Nanobody design against a Pseudomonas aeruginosa DUF4391 domain-containing protein

A tyrosine, one residue from the end of the target sequence, was the only aromatic side chain in an otherwise charged, polar and aliphatic helical site. The target was a DUF4391 domain-containing protein from Pseudomonas aeruginosa, possibly a single domain of it, and the binder was a nanobody.

Target sequence: LREDPRLAHLRWVEVGEPPQTSLHALYQGWMDCVQALQAARRTGNYRTTATPEQAAARRQALADCERLEGEISRLRAQGAKEKQMARQVEINLQLKALLAERQQIAQYL

Starting nanobody: QVQLQESGGGLVQAGGSLTLSCAVSGLIDSINAMGWFRQAPGKEREFVAAIRRIIGITYYTDSVKGRFTISRDNAKNTVFLQMNSLKPEDTAVYYCAAAEEPAAGRYRRPDGYDYWGQGTQVTVSS

Here is the predicted structure of the unmutated complex.
């Protein structure tokens, strides 16, 4: 059976008993896989990173997306309750800016 | 503790250019974003530009787009603001700011930043 290249990263994290590979290397492999799955949940594409720099950018992007999603949810709830037109316009402008920012950041997932 | 020091301000004629620098020292690994703000006499401090430390996404207020460029030199822990095509309305004290938390959604607001420099005066004459 041919191995899927997209899953080559996962192969060495599925060891049932520790091999001669260091435990640190197994832990790093698990973290990379979790990170790729978290990104795929948002992008629809499972993608591994080739360099430490790409992995660091993805980590920052995931943290930023999580914060943005929380702020968007909060503002949507606030907007649903807001009765003053001027405040509702301000909330909608903030939402538009946050959604645009999330779209920009998603490029690094 | 993070410390910020601006430099590069001064007097320049309209249409001219100026480069501001902000040197960062202290616990720099904790910084996720850097920004520039400005304050003219009698006005509130307003957002100019921001940059994220790792992914490098930049943001600008509309009035400076195409004229100002924010950039960074991570090896020297320095952030720059290149200001071109300067106008008299760009006259202000310019402040460097830094944020520890992911600044998403807050980078345009002064309350989104944890550390501030002392400011550097930029004066653009007619």
């Amino acid at each position: 059976l041919r191995e899927d290249p997209r899953l080559a990263h996962l192969r060495w994290v599925e060891v049932g008993e520790p091999p001669q590979t260091s435990l640190h290397a197994l832990y790093q492999g698990w973290m990379d896989c979790v990170q790729a799955l978290q990104a795929a949940r948002r992008t629809g594409n499972y993608r591994t990173t080739a360099t430490p720099e790409q992995a660091a950018a993805r980590r920052q992007a995931l943290a930023d997306c999580e914060r943005l999603e929380g702020e968007i949810s909060r503002l949507r709830a606030q907007g649903a309750k807001e009765k003053q037109m001027a405040r509702q316009v301000e909330i909608n402008l903030q939402l538009k800016a946050l959604l645009a920012e999330r779209q920009q950041i998603a490029q690094y997932l | 503790q993070v410390q910020l020091q601006e430099s590069g301000g001064g007097l320049v004629q309209a249409g001219g250019s100026l480069t501001l620098s902000c040197a960062v020292s202290g616990l720099i690994d904790s910084i996720n974003a850097m920004g520039w703000f400005r304050q003219a006499p009698g006005k509130e401090r307003e957002f100019v530009a921001a940059i994220r430390r790792i992914i490098g996404i930049t943001y600008y207020t509309d009035s400076v787009k195409g004229r100002f460029t924010i950039s960074r030199d991570n090896a020297k822990n320095t952030v720059f603001l290149q200001m071109n095509s300067l106008k008299p309305e760009d006259t202000a004290v310019y402040y460097c700011a830094a944020a520890e938390e992911p600044a998403a959604g807050r980078y345009r607001r002064p309350d989104g930043y944890d550390y501030w420099g002392q400011g550097t005066q930029v004066t653009v004459s007619s």

All structures and binding changes were computed by a predictive model, and none was measured. Numbering runs sequentially along each chain and follows no antibody scheme. Each variant was made from the reference, meaning the best design up to that point.

The first variant combined Arg52→Gly and Ile57→Leu in CDR2, the nanobody's second binding loop. The starting design could not be placed reliably on the target, so none of its residues had known partners. The predicted effect was negative. The variant had no dependable placement either, and the cost could not be divided between losing the arginine side chain and reshaping the isoleucine.

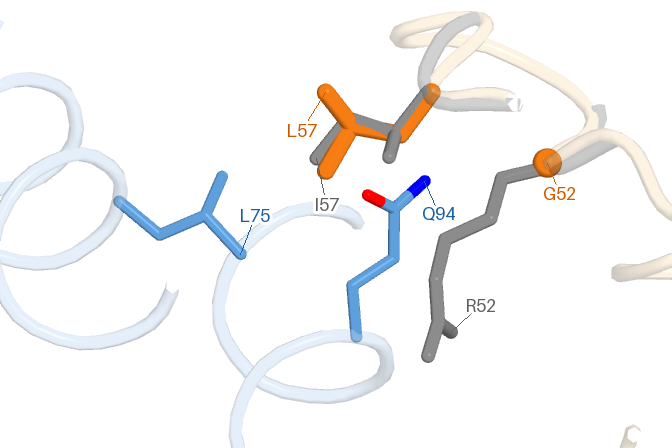
Arg52→Gly and Ile57→Leu, with the old binder overlaid on the new pose, old side chains in gray, new ones in orange, and target Leu75 and Gln94 in blue. Each close-up shows one of several predicted models, with close polar atoms joined by dashes; the text counts only contacts that most of the models share.

Ile57→Thr, made alone, kept the branched shape of this CDR2 residue but made it smaller and more polar. It was predicted to weaken binding. No trustworthy contacts emerged, so a need for hydrophobic surface here was only a guess.

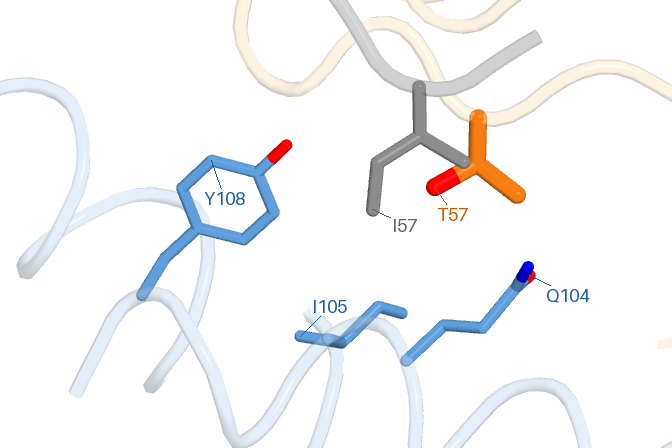
Ile57→Thr, shown with target Gln104, Ile105 and Tyr108.

Ile54→Arg put a positive charge into CDR2, while Gly105→His added a ring to the third binding loop, CDR3. Together they had a negative predicted effect. The binding geometry stayed uncertain, and either the new charge or the loss of glycine's flexibility could have been responsible.

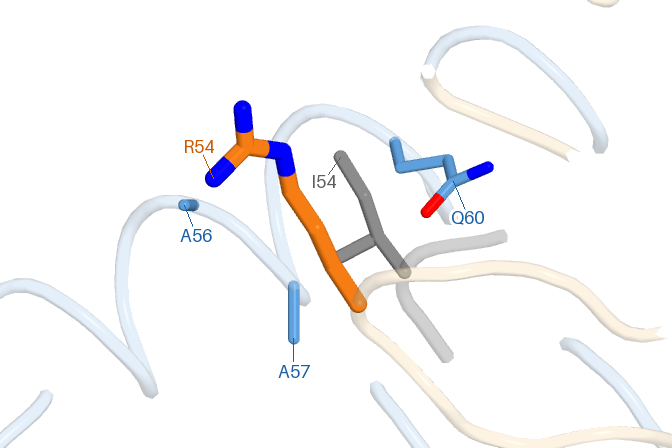
Ile54→Arg, shown with target Ala56, Ala57 and Gln60.

The next variant made CDR2 more polar at two places, through Ile55→Arg and Tyr59→His. Binding was predicted to weaken. Both swaps gave up hydrophobic character, which may have mattered, but there was no reliable complex to check this against.

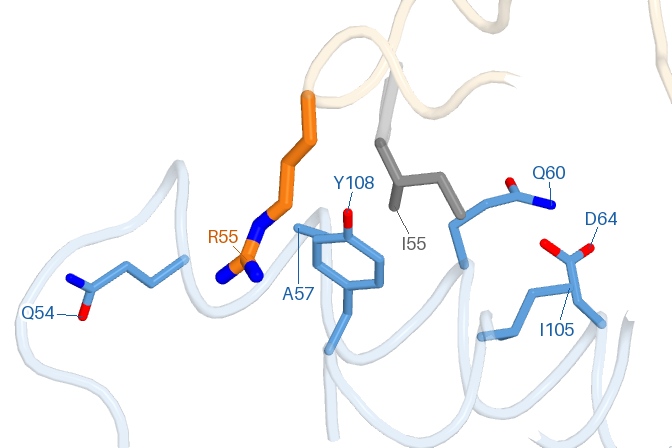
Ile55→Arg, shown with target Gln54, Ala57, Gln60, Asp64, Ile105 and Tyr108.

Ile57→Trp placed the largest aromatic side chain in CDR2. The predicted effect was negative, and the nanobody's placement remained unresolved. Since both threonine and tryptophan fell short of isoleucine, a medium-sized hydrophobic residue seemed to suit this position.

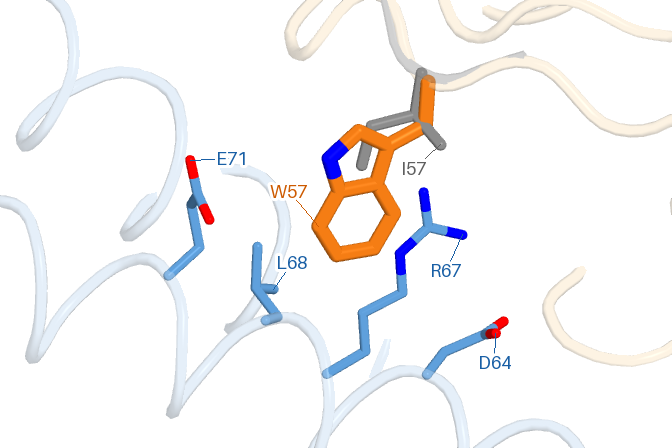
Ile57→Trp with target Asp64, Arg67, Leu68 and Glu71, the old binder overlaid on the new pose.

Ile54→Leu moved a branch point in CDR2 while preserving size and hydrophobicity. Predicted binding was essentially unchanged, and the reference kept its isoleucine. Contacts were still uncertain, though the result suggested some tolerance for side-chain shape here.

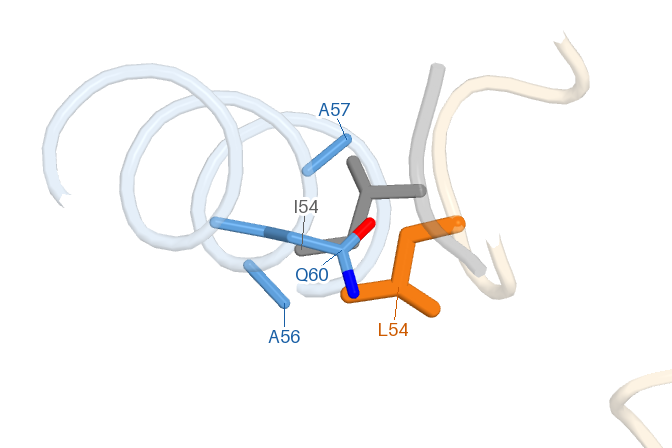
Ile54→Leu with target Ala56, Ala57 and Gln60, the old binder superimposed on the new pose.

In CDR3, Tyr107→Asp exchanged an aromatic ring for a short acid. This swap was predicted to weaken binding. An added negative charge might have been unwelcome at a site with several acids, but no credible pose supported that reading.

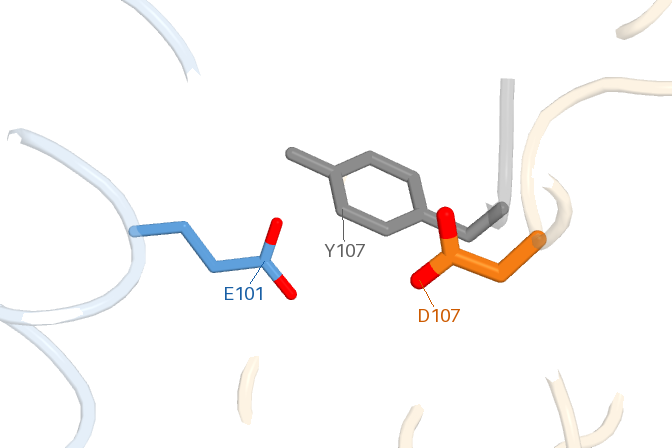
Tyr107→Asp, shown with target Glu101.

Ile55→Val trimmed a single carbon from a CDR2 side chain. The predicted effect was negative. The complex again could not be modelled with confidence, leaving only the tentative inference that side-chain bulk was useful here.

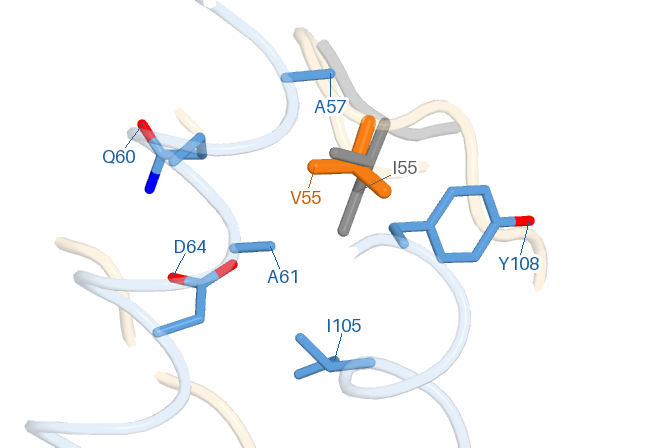
Ile55→Val, shown with target Ala57, Gln60, Ala61, Asp64, Ile105 and Tyr108.

Arg52→Tyr replaced a flexible, charged CDR2 residue, whose partners were unknown, with a ring bearing a hydroxyl. It was predicted to strengthen binding, and the variant became the reference. For the first time the nanobody took up a credible position, with Tyr52 resting against target Asp64 and hydrogen bonding to target Glu101. Arginine might seem the natural partner for those two acids, but tyrosine probably fitted better because it offered a rigid packing face together with a well-placed hydrogen bond donor.

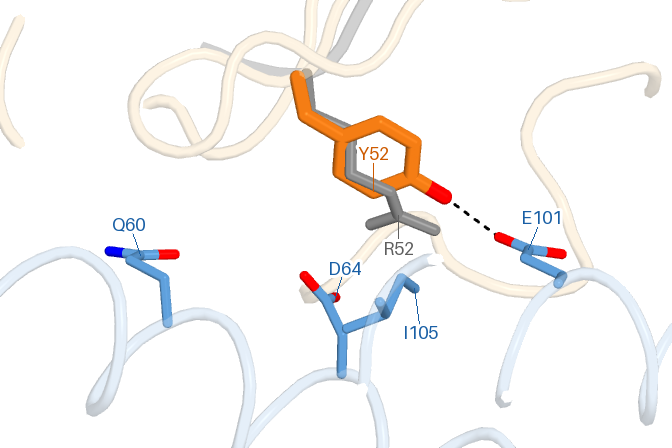
Arg52→Tyr, shown with target Gln60, Asp64, Glu101 and Ile105.

Tyr52→Glu then put an acid in place of the ring that touched target Asp64 and Glu101. The predicted effect was strongly negative, and the defined pose was lost. The likely cause was a carboxylate set between two target acids, compounded by the loss of ring packing. Tyr52 stayed.

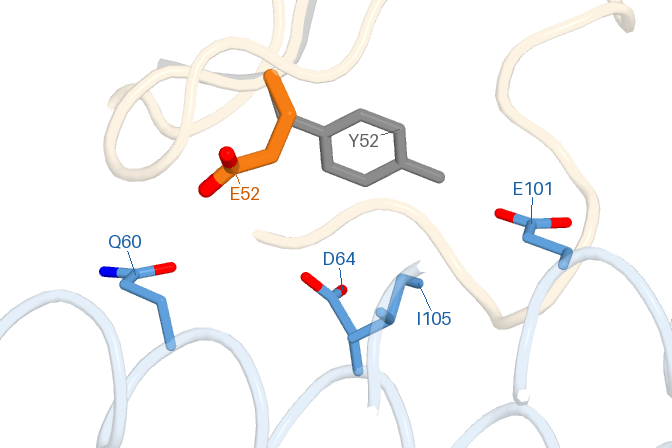
Tyr52→Glu with target Gln60, Asp64, Glu101 and Ile105, the variant overlaid on the earlier design's pose.

Ala104→His enlarged a CDR3 residue whose methyl group lay against target Asp64 and Leu68. Binding was predicted to weaken sharply. The variant could no longer be placed reliably, which suggested that alanine sat too close to the helix to leave room for a ring.

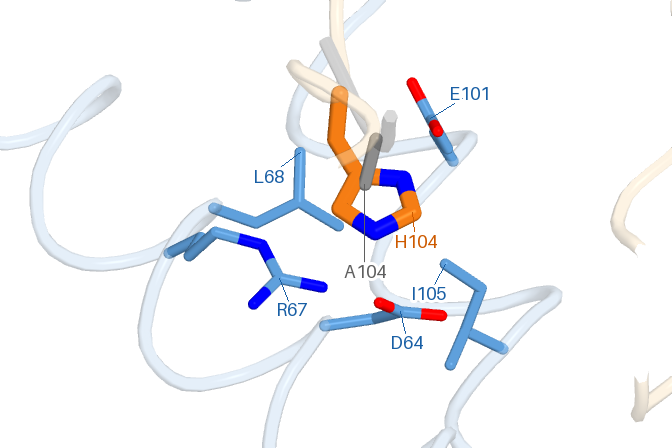
Ala104→His, shown with target Asp64, Arg67, Leu68, Glu101 and Ile105.

Ile55→Tyr changed a CDR2 residue that touched target Ala57, Ile105 and Tyr108. The predicted effect was positive, and the swap was carried forward alongside Tyr52. Tyr55 kept the packing with target Ile105 and Tyr108 and, in place of Ala57, lay against Gln60, Ala61 and Asp64. It hydrogen bonded to Asp64 and to the backbone of Gln60 and Ala61, while its own backbone bonded to target Tyr108.

Some contacts elsewhere were given up: binder Tyr52 left target Asp64, binder Ile54 left target Ala56, and the backbone of binder Pro102 lost its hydrogen bond to target Arg67. The trade apparently paid because tyrosine could span two helical stretches and meet both their hydrophobic and their polar groups. The shorter valine tried earlier would have offered neither that reach nor a hydroxyl.

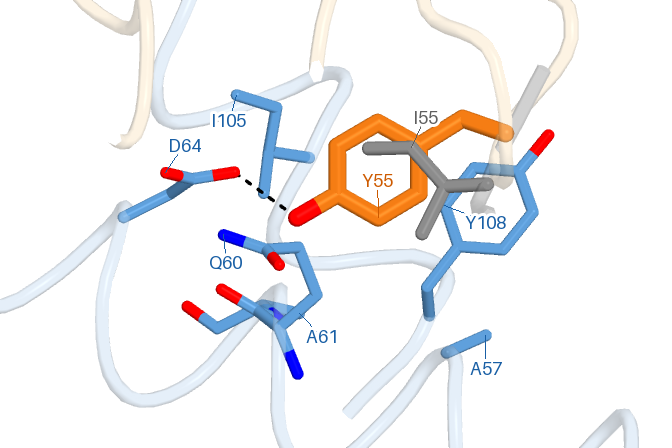
Ile55→Tyr, shown with target Ala57, Gln60, Ala61, Asp64, Ile105 and Tyr108.

Glu101→Lys reversed the charge of the nanobody's own Glu101, a CDR3 residue with no consistent target partner. The predicted effect was neutral, and the swap was not kept. Lysine found no lasting contact either, and although binder Tyr55 stopped packing against target Asp64, the charge at this position seemed to matter little in this reference.

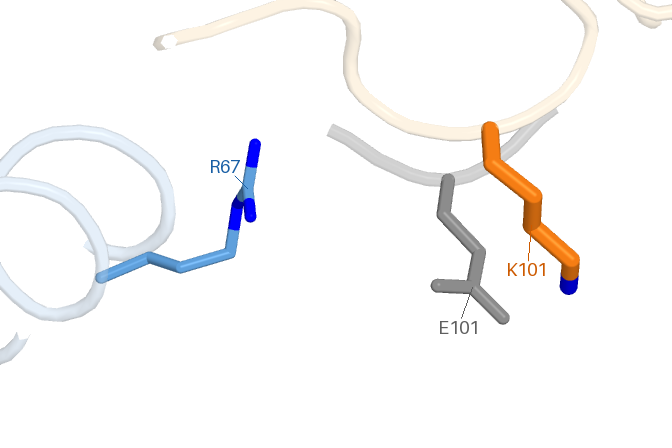
Binder Glu101→Lys, shown with target Arg67.

Ala104→Gln introduced a longer, flexible amide where the binder's alanine met target Asp64 and Leu68. It was predicted to weaken binding greatly, and no reliable pose remained. Glutamine and histidine differ in shape but are both larger and more polar than alanine, so a tight fit around the methyl group was the simplest explanation for both results.

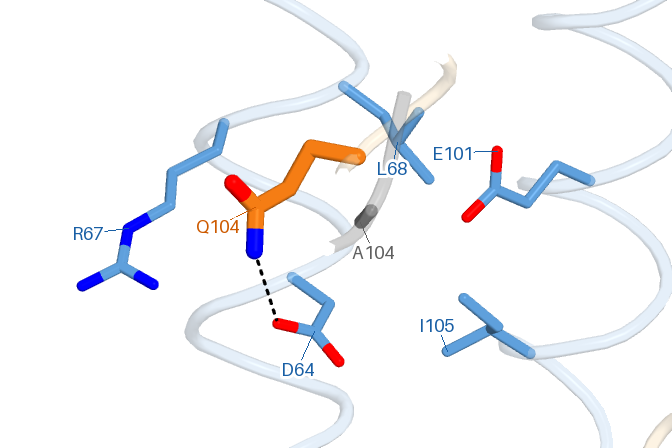
Ala104→Gln, shown with target Asp64, Arg67, Leu68, Glu101 and Ile105.

At the neighbouring position, Gly105→Tyr added a ring to a CDR3 residue whose backbone hydrogen bonded to target Glu101. The predicted effect was negative. The tyrosine lost that bond but lay against target Arg67, Leu68, Glu71 and Leu98. Binder Tyr59 and Pro102 also gained packing with target Glu101 and Gln60, respectively, and binder Arg106 was no longer close to the like-charged target Arg67. These apparent gains did not account for the outcome. Perhaps the backbone bond, and the loop shape that glycine allowed, were worth more than the added surface.

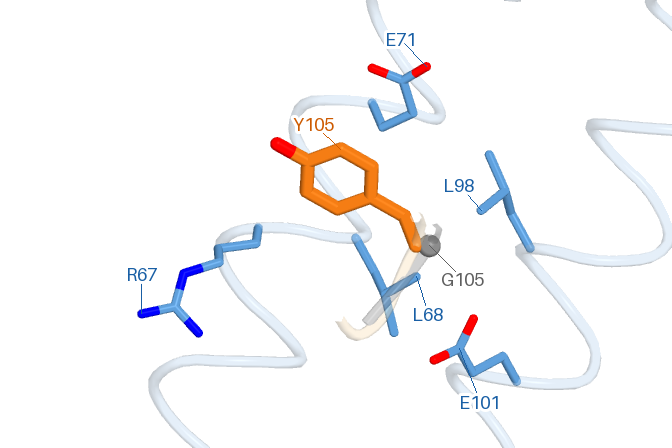
Gly105→Tyr, shown with target Arg67, Leu68, Glu71, Leu98 and Glu101.

Asn32→Ile in the first binding loop, CDR1, came with Arg106→His in CDR3. The asparagine had only grazed target Gln60 and Asp64, and the arginine had sat near the positive charge of target Arg67. The pair was predicted to weaken binding. Ile32 settled against target Gln60, while His106 made slight contact with target Glu71. Any relief of repulsion may have been outweighed by losing a polar group near Asp64 or a positive charge near Glu71, but neither swap was tested alone.

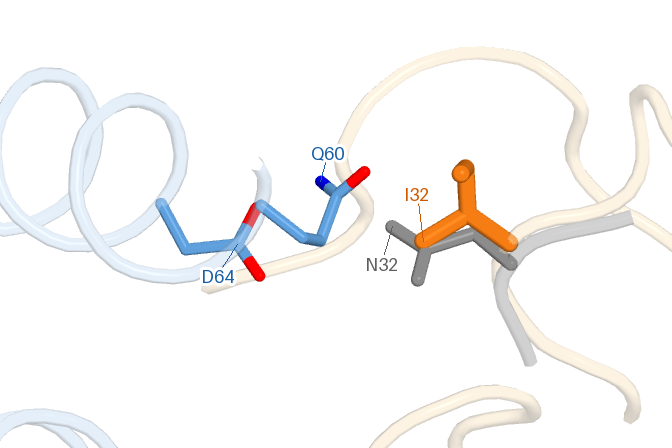
Asn32→Ile, shown with target Gln60 and Asp64.

Another variant combined the CDR3 swaps Glu101→Lys and Ala104→Gln, the first at a residue without a steady partner and the second at the contact with target Asp64 and Leu68. The predicted effect was strongly negative, and the nanobody's placement became uncertain. The single swaps pointed to glutamine as the cause, with lysine providing no evident rescue.

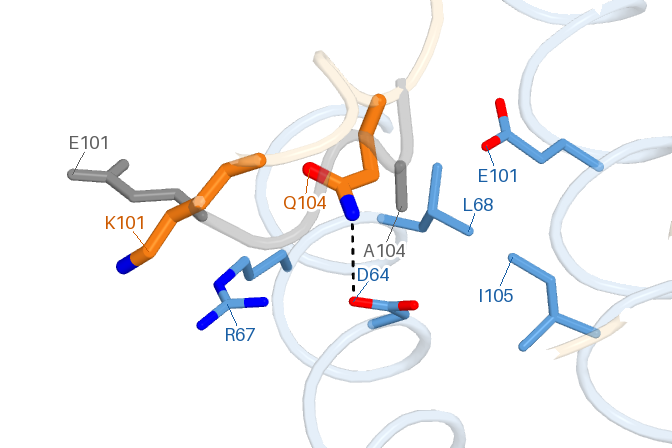
Binder Glu101→Lys and Ala104→Gln, shown with target Asp64, Arg67, Leu68, Glu101 and Ile105.

Pro102→Gln and Tyr107→Ile were made together in CDR3. The proline had lightly brushed target Gln60, Asp64 and Arg67, and the tyrosine had rested on target Glu101. This pair was predicted to strengthen binding, and both swaps entered the reference. The new side chains made only faint contact, Gln102 with target Arg67 and Ile107 with target Glu101.

The clearer changes lay around them. The backbone of binder Glu101 gained a hydrogen bond to target Arg67, and binder Arg106 exchanged its closeness to that arginine for a salt bridge with target Glu71. Binder Ile57 lost its packing with target Tyr108. Removing a rigid proline and a bulky ring plausibly let CDR3 settle with its charges better paired, although the benefit could not be assigned to either swap.

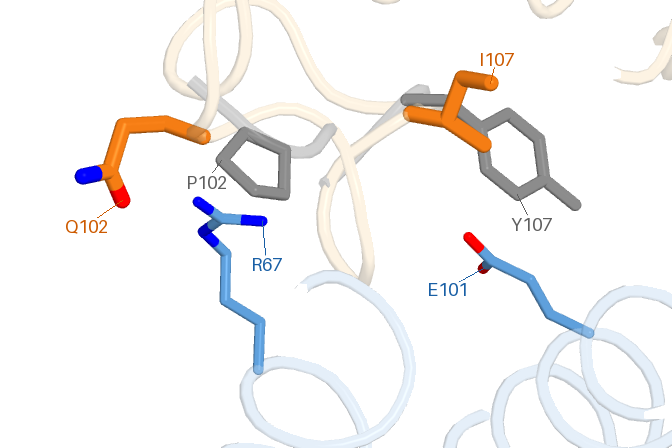
Pro102→Gln and Tyr107→Ile with target Arg67 and Glu101, the old binder overlaid on the new pose.

That variant was the best design overall, carrying Arg52→Tyr, Ile55→Tyr, Pro102→Gln and Tyr107→Ile. Its predicted binding was far better than that of the starting nanobody, though the modelled interface was only moderately certain.

Final nanobody: QVQLQESGGGLVQAGGSLTLSCAVSGLIDSINAMGWFRQAPGKEREFVAAIYRIYGITYYTDSVKGRFTISRDNAKNTVFLQMNSLKPEDTAVYYCAAAEEQAAGRIRRPDGYDYWGQGTQVTVSS

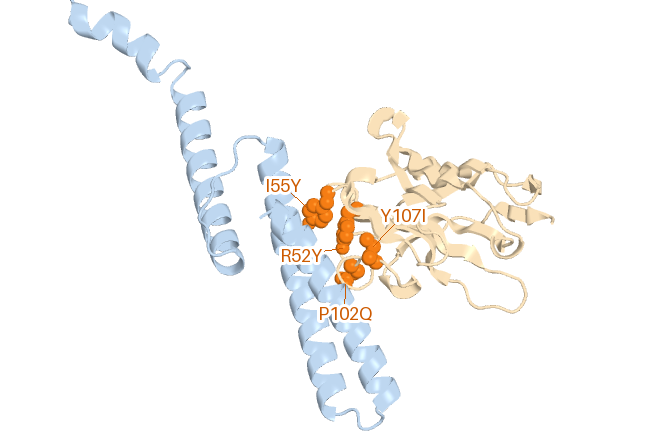
The whole final complex, with the target in pale blue, the binder in pale orange, and side chains that differ from the start as orange spheres.

Taken together, the predictions favored an interface built on two CDR2 tyrosines, each combining packing with hydrogen bonding. Tyr55 reached from target Gln60, Ala61 and Asp64 across to Ile105 and Tyr108, while Tyr52 ended up bonded to target Glu101 and resting on Ile105. Medium-sized hydrophobic residues supported them, with binder Ile54 against target Ala57 and Gln60, and binder Ile57 against target Gln104 and Ile105. Binder Asn32 and Tyr59 added hydrogen bonds to target Asp64 and Gln104, respectively, though neither position was varied alone.

In CDR3, the predictions favored small residues close to the helices: alanine at 104 against target Asp64, Arg67 and Leu68, and glycine at 105 with its backbone bonded to target Glu101. With Gln102 and Ile107 present as a pair, binder Glu101 and Arg106 formed salt bridges with target Arg67 and Glu71, respectively. Binder Arg109 remained near target Arg74, a possible repulsion that went untested. The swaps most strongly disfavored were an acid at binder position 52 and a larger polar residue at 104. The predictions also argued against tyrosine at 105 and, in the starting design, against valine at 55, threonine or tryptophan at 57, and aspartate at 107.